Q: The target is the flagellar motor switch protein FliN from Gemmatimonadota: MEVNLENVFVDICVELGRKEVSIDDVRGLKEQDTIDFDKLAGEAFDIMVNGRVFGEGEIVVVSDLMAVRITRLIDREAPA

The starting design is a 76-residue minibinder: RRRARGVLVPAEVDENGRIVVDFSRDKSAAFEALMRLLDEVIADVDDGSARVVFELFQVIDDDGTTEHVLRMRLAQ

A model of the two together, with the target as the first chain:
Amino acid sequence: MEVNLENVFVDICVELGRKEVSIDDVRGLKEQDTIDFDKLAGEAFDIMVNGRVFGEGEIVVVSDLMAVRITRLIDREAPA
Amino acid sequence: RRRARGVLVPAEVDENGRIVVDFSRDKSAAFEALMRLLDEVIADVDDGSARVVFELFQVIDDDGTTEHVLRMRLAQ
């Protein structure tokens, strides 16, 4: 039994944050700078599949790795 | 048809629980790639006060591998 669909990746993306900066500020970025976002790891984050929001999660740190724990899924499905 | 443009970046949670991108640990190539993509995004913009939006994503592959992607776009 062979299924080529196993090679079709469904990317799960969690939008961790957005930040607006001026072009002048980005030109001044240096390697030692950090870019900090306003959201905290324990807040709700949008979980997206192929660019569409389908749920919420939170970020947890496990052995220095960031993991996402899904906390809510959108029940209304409208796959387009 | 265009794929989203982004750069793999080192992201972590700092001591205050904030999500940050920090290039100081073994990620000089990521910073260089970021600056190259930024140059492409802002190449045609004359106005230094124009805004760039950074969008940070955690991407999870089907085998559970996680990566962080920083996307950039003009706000206007």

Where does it sit?

A: Binder strands 3 and 4 pair with the target's backbone around I35 to A41 and I12 to V21, respectively, while helix 1 covers target I23, V26 and L29 to E31. All structures and binding effects here are computed, not measured. Each mutant is compared with its parent, the best design so far.

Q: What does I19->L + F54->Y do?

A: I19 in strand 3 touches target L16 and F45; F54 in strand 4 meets target V21, V26, I35 and F37. Predicted binding is weaker. Leucine trades target F45 for F37, I59 and M66, and tyrosine loses V26. Its hydroxyl may suit this nonpolar patch poorly.

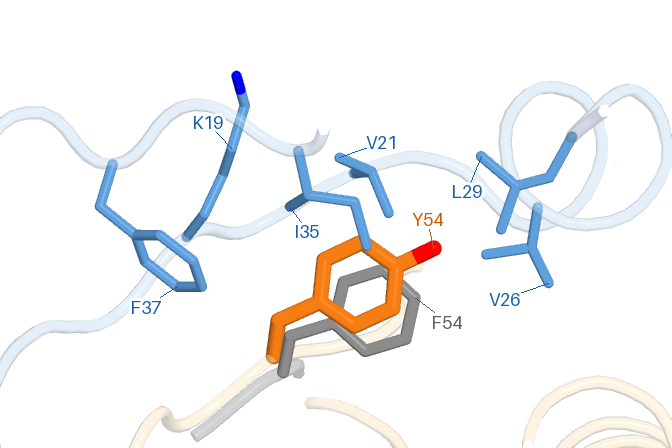
F54->Y near target V21, I35 and F37, with the old side chain gray, the new orange and target residues blue. Here and below, any dashes link polar atoms that lie close in one sampled model; the text goes by what most predictions agree on, which may be fewer bonds.

Q: And F54->L + Q58->F?

A: F54 occupies that patch, while Q58, also in strand 4, touches target L16 and hydrogen-bonds to M66's backbone. The pair is expected to enhance affinity and becomes the parent. Leucine keeps target V21, I35 and F37; phenylalanine lies against L16, M66 and A67. Added nonpolar burial may help, though neither substitution is isolated.

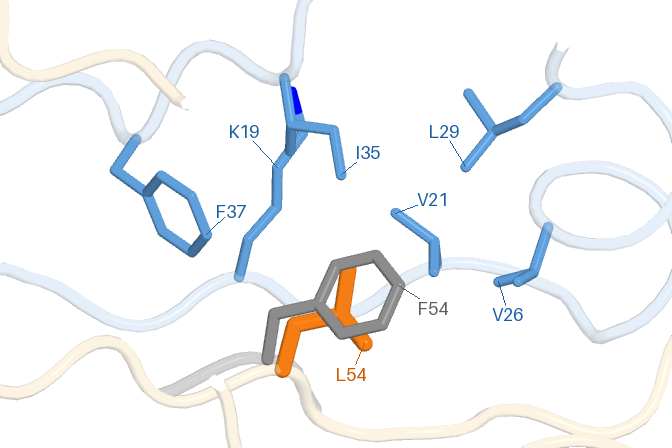
F54->L among target V21, V26, I35 and F37.

Q: What about F57->H + I60->V?

A: In strand 4, F57 contacts target C13 and E15, and I60 contacts target I12. Predicted affinity is essentially unchanged, so the parent stays. Histidine keeps both partners and valine retains only its backbone bond, suggesting some tolerance here.

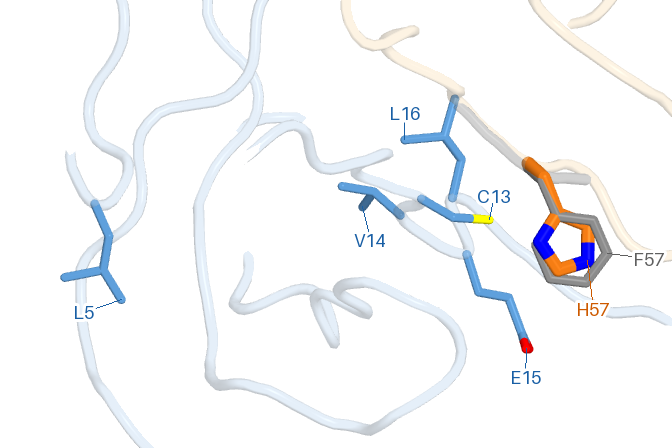
F57->H beside target C13 and E15.

Q: How does L56->M + I60->Y fare?

A: Strand 4's L56 rests against target L16 and F37, and I60 against target I12. This mutant is predicted to bind worse. Both positions keep their partners, so the contacts leave the decline unexplained.

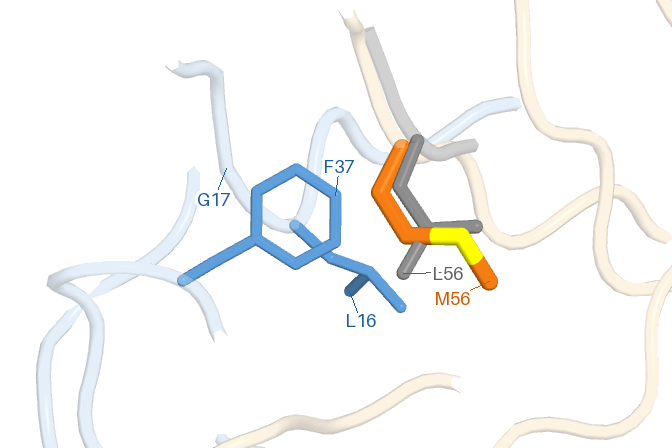
L56->M beside target L16, G17 and F37.

Q: And R3->K + R18->M?

A: Loop residue R3 has no steady partner; R18 in strand 3 forms a salt bridge with target D38. The predicted effect is neutral. Methionine lies along target D38, K39 and L40, perhaps offsetting the lost bridge.

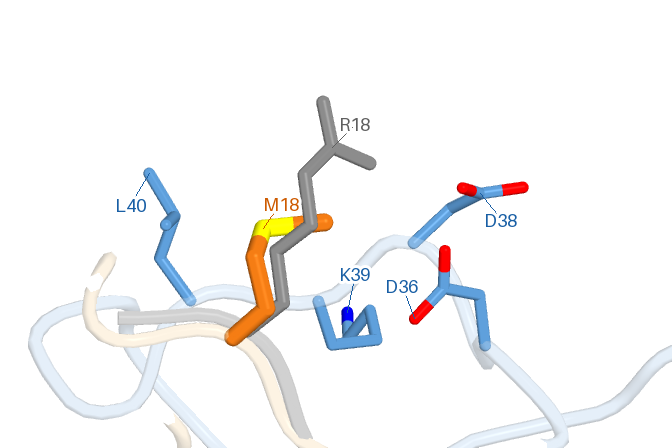
R18->M near target D38, K39 and L40.

Q: What happens with R5->T + F31->T + I60->M?

A: Loop residue R5 lacks stable contacts, F31 in helix 1 covers target L29, K30 and E31, and I60 meets target I12. Predicted affinity is lower. Methionine keeps I12, but T31 reaches only target K30, so reduced coverage may contribute.

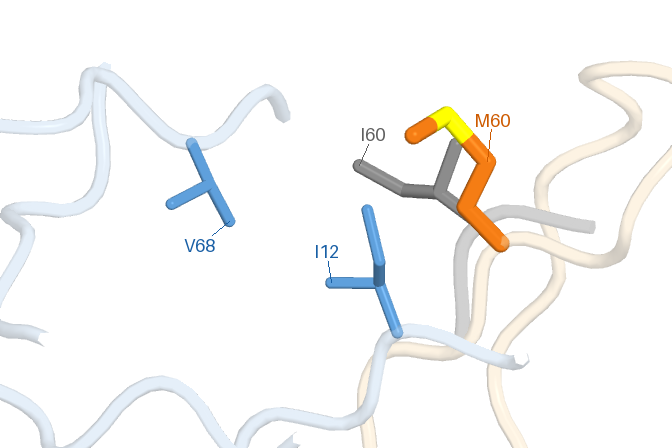
I60->M near target I12 and V68.

Q: And F31->L + I42->T + H68->D?

A: F31 covers that same loop, I42 in helix 1 touches target I23, and H68 in strand 5 touches target M66. Predicted binding is stronger, and all three carry forward. Leucine and threonine keep their partners, while aspartate largely releases M66. Elsewhere, binder V13, F23 and L34 gain contacts with target M66, D33 and V26, respectively, suggesting a better overall fit.

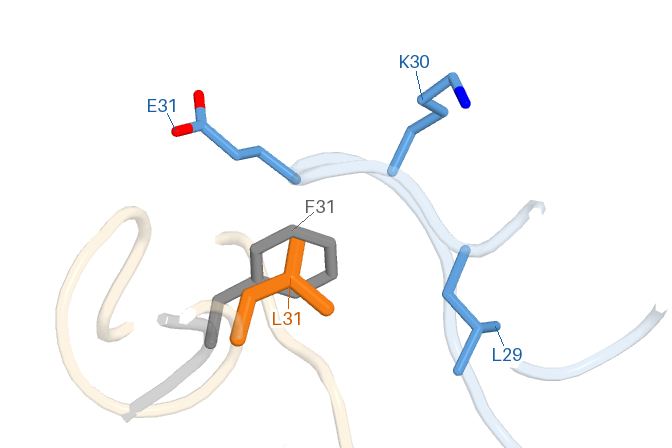
F31->L against target L29, K30 and E31.

Q: What about S24->G + K27->N?

A: Both loop residues engage target E31, S24 through its backbone. Predicted binding is about the same. Glycine preserves that bond, while asparagine loses contact, so neither original side chain seems essential.

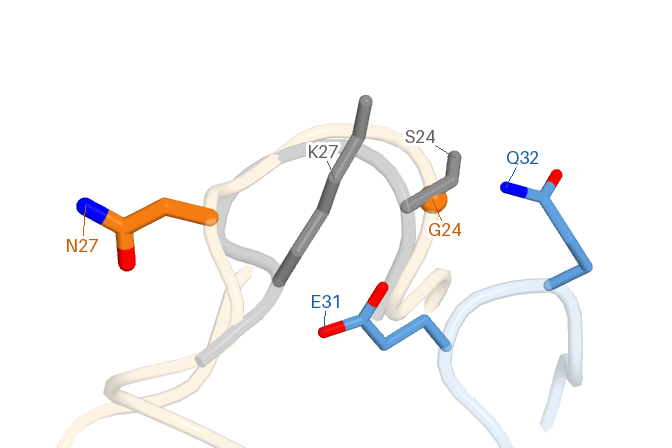
S24->G + K27->N near target E31 and Q32.

Q: And F23->K + D47->S?

A: Both lie in loops: F23 touches target E31 and I35 and bonds to D33's backbone, while D47 grazes target I23. The predicted effect is strongly negative. Serine still grazes I23, but lysine keeps only E31. A charged chain probably cannot replace the ring against nonpolar I35.

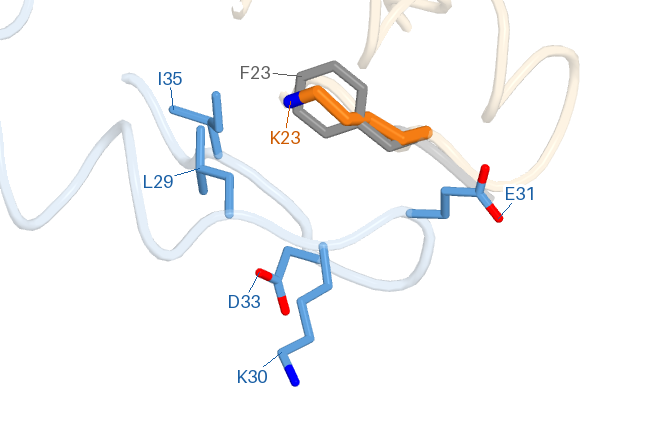
F23->K near target E31, D33 and I35.

Q: How about K27->H + M35->Q?

A: K27 touches target E31, and M35 in helix 1 touches target R27. Predicted affinity holds steady. Histidine loses contact, while glutamine hydrogen-bonds to target V26's backbone, possibly compensating.

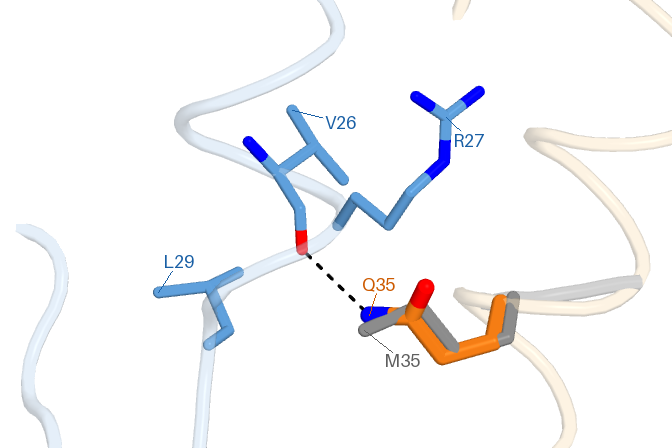
M35->Q near target V26, R27 and L29.

Q: And L34->M + V53->P?

A: L34 in helix 1 meets target V26; V53 in strand 4 only brushes target R18 to E20. The mutant is predicted to bind much worse. Methionine moves to target L29, and binder R51 loses its salt bridge with target E20. Proline makes little contact but may distort the strand, since it restricts the backbone and lacks an amide hydrogen.

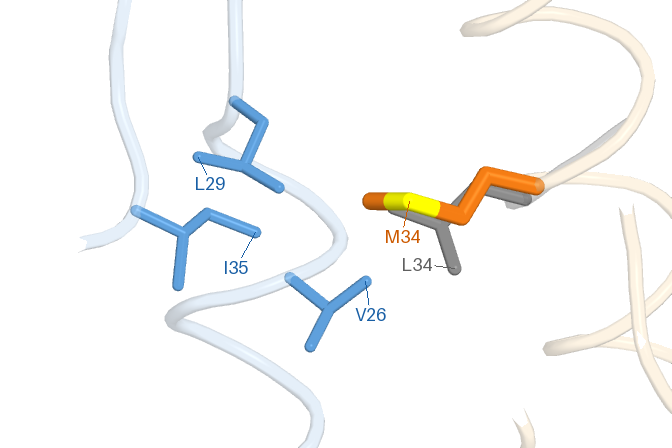
L34->M near target V26, L29 and I35.

Q: What does V20->P + R51->L + I60->V do?

A: V20 in strand 3 touches target D36, R51 in strand 4 bridges to target E20, and I60 pairs with target I12. Predicted affinity is far lower. Valine keeps its bond, leucine loses the bridge, and proline shifts to target T34. Binder I19 loses its backbone bonds to target F37 and K39, suggesting that proline disrupts the pairing.

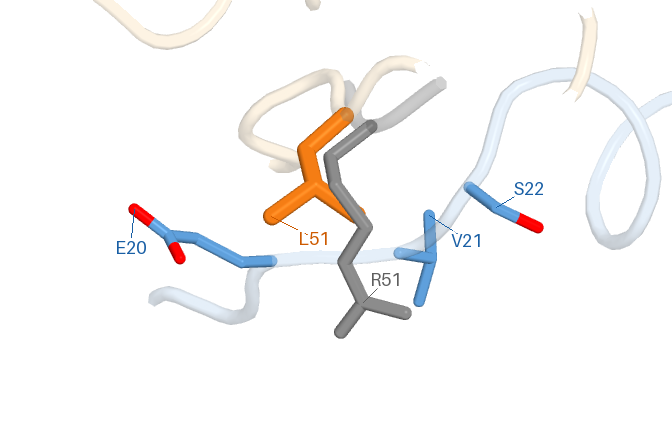
R51->L beside target E20, V21 and S22.

Q: And S24->G + L56->N + A75->L?

A: S24 bonds to target E31, L56 meets target L16 and F37, and loop residue A75 touches target E20. These substitutions are expected to reduce affinity. Glycine loses its bond here; the others keep their partners. Since S24->G is tolerated in an earlier mutant, polar asparagine against nonpolar side chains is the likelier cause.

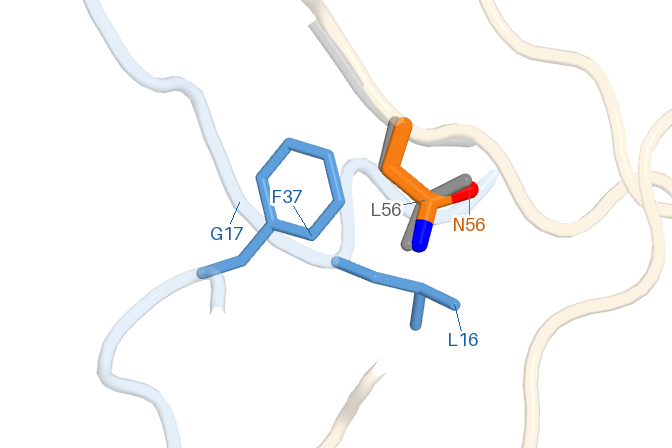
L56->N beside target L16, G17 and F37.

Q: What about E32->R + R51->L + F57->H?

A: E32 in helix 1 has no steady partner, R51 bridges to target E20, and F57 touches target C13 and E15. Predicted binding is comparable to the parent's. Arginine stays free, histidine keeps both partners, and leucine touches target E20 and S22. The bridge seems dispensable, further implicating V20->P in the earlier loss.

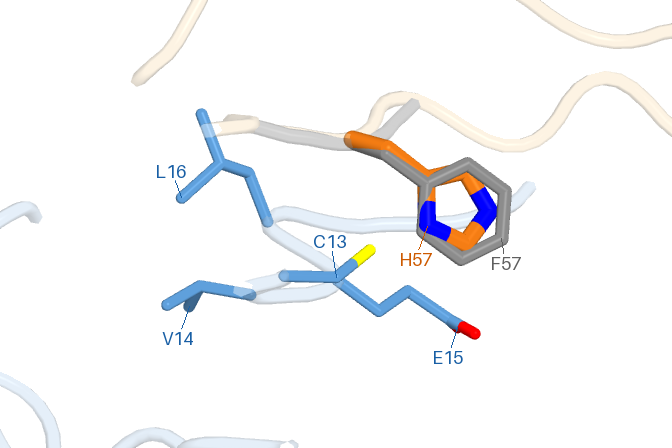
F57->H alongside target C13 to L16.

Q: And F57->M + D62->F?

A: F57 meets target C13 and E15, and loop residue D62 meets target F9. No real change in affinity is expected. Phenylalanine keeps F9 and methionine only E15, while binder V59 picks up C13, perhaps balancing the loss.

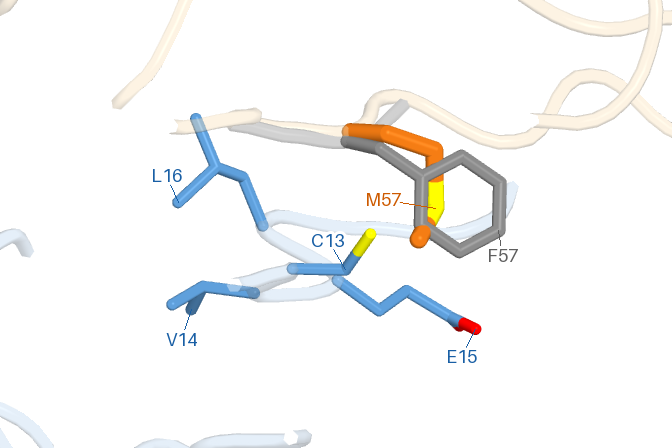
F57->M near target C13 and E15.

Q: How does L34->I + L56->K + F58->Q fare?

A: L34 touches target V26, L56 target L16 and F37, and F58 target L16, M66 and A67. Predicted binding is much weaker. Isoleucine scarcely reaches V26, lysine brings charge against L16 and F37, and glutamine swaps the ring's contacts for a bond to M66's backbone. Each plausibly weakens hydrophobic packing.

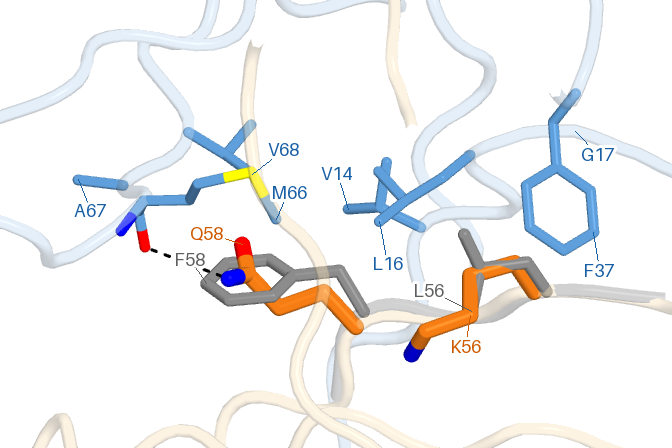
F58->Q + L56->K near target L16, F37, M66 and A67.

Q: And L31->R + R51->L + L56->K?

A: L31 covers target L29 to E31, R51 bridges to target E20, and L56 meets target L16 and F37. The combination is expected to reduce affinity sharply. The binder shifts: arginine loses E31, leucine moves to target R18 and K19, and lysine leaves F37 for target M66 and V68. Both L56->K mutants suggest that burying a charge here is costly, though neither isolates it.

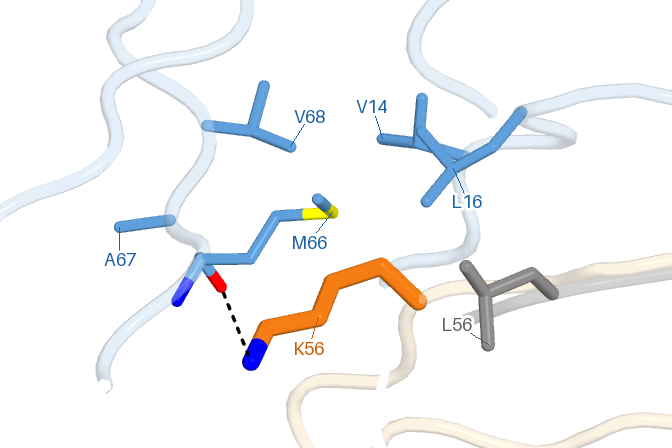
L56->K near target L16, M66 and V68, with the old binder laid onto the new pose.

Q: What about E12->D + V13->F + D61->Y?

A: In strand 2, E12 grazes target M66 and V13 nestles against target A41, V61 and M66. Strand 4's D61 sits near the like-charged target D11. The predicted effect is negative. Aspartate makes no steady contact, and tyrosine touches D11. Phenylalanine adds target I59, but binder I19 loses A41 and I59, which suggests crowding.

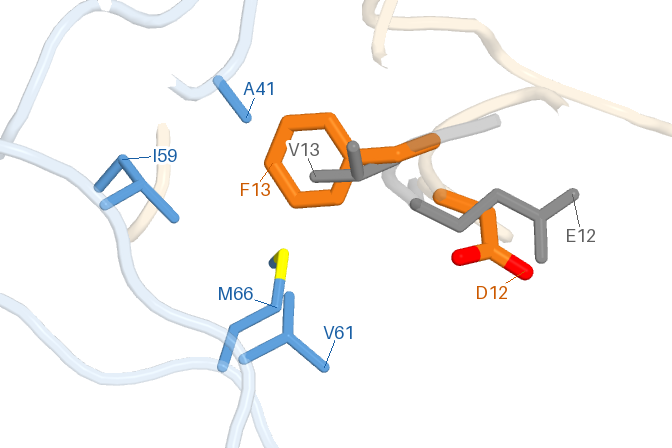
V13->F + E12->D near target A41, I59, V61 and M66.

Q: And N16->D + R18->V + K27->R?

A: Loop residue N16 brushes target L40, R18 bridges to target D36 and D38, and K27 touches target E31. Predicted affinity is much lower. Aspartate and valine lack steady contacts, arginine hardly reaches E31, and binder V13 loses its partners. Unlike methionine earlier, valine offers nothing in place of the bridges, which may loosen this edge.

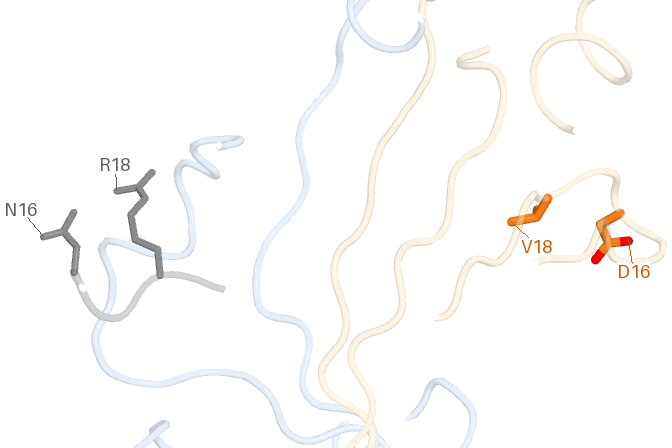
R18->V + N16->D, with the old binder laid onto the new pose.

Q: Which design is best overall?

A: The one carrying F31->L + I42->T + F54->L + Q58->F + H68->D, which has a confidently modelled interface and is predicted to bind better than the start: RRRARGVLVPAEVDENGRIVVDFSRDKSAALEALMRLLDEVTADVDDGSARVVLELFFVIDDDGTTEDVLRMRLAQ

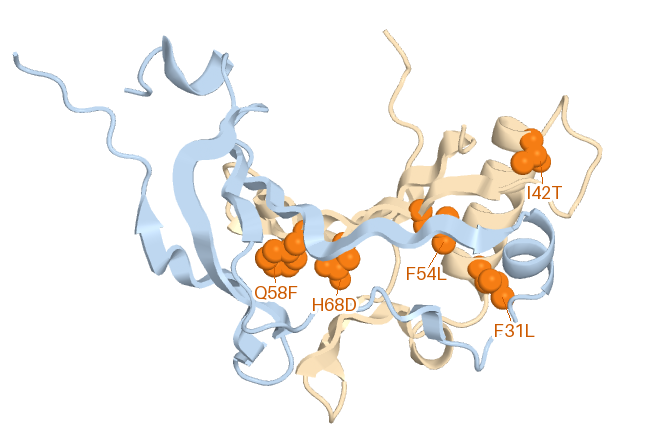
The final complex, with the target pale blue, the binder pale orange and substituted side chains as orange spheres.

Q: What does this target want from a binder?

A: The predictions favor two well-paired strands with nonpolar side chains facing target L16, V21, I35, F37 and M66. Binder I19, L54, L56 and F58 supply these, joined by the loop's aromatic F23 and a compact V13. Helix 1 adds leucines at 31, 34 and 38 over target I23 to E31. Position 18 seems to need a side chain long enough to reach target D38, while 27, 35, 51, 57 and 62 accept some variation.

Because the substitutions come in groups, individual causes remain inferences. Still, the predictions argue against proline at binder positions 20 and 53, polar or charged residues at 56, lysine at 23, tyrosine at 54 and extra bulk at 13.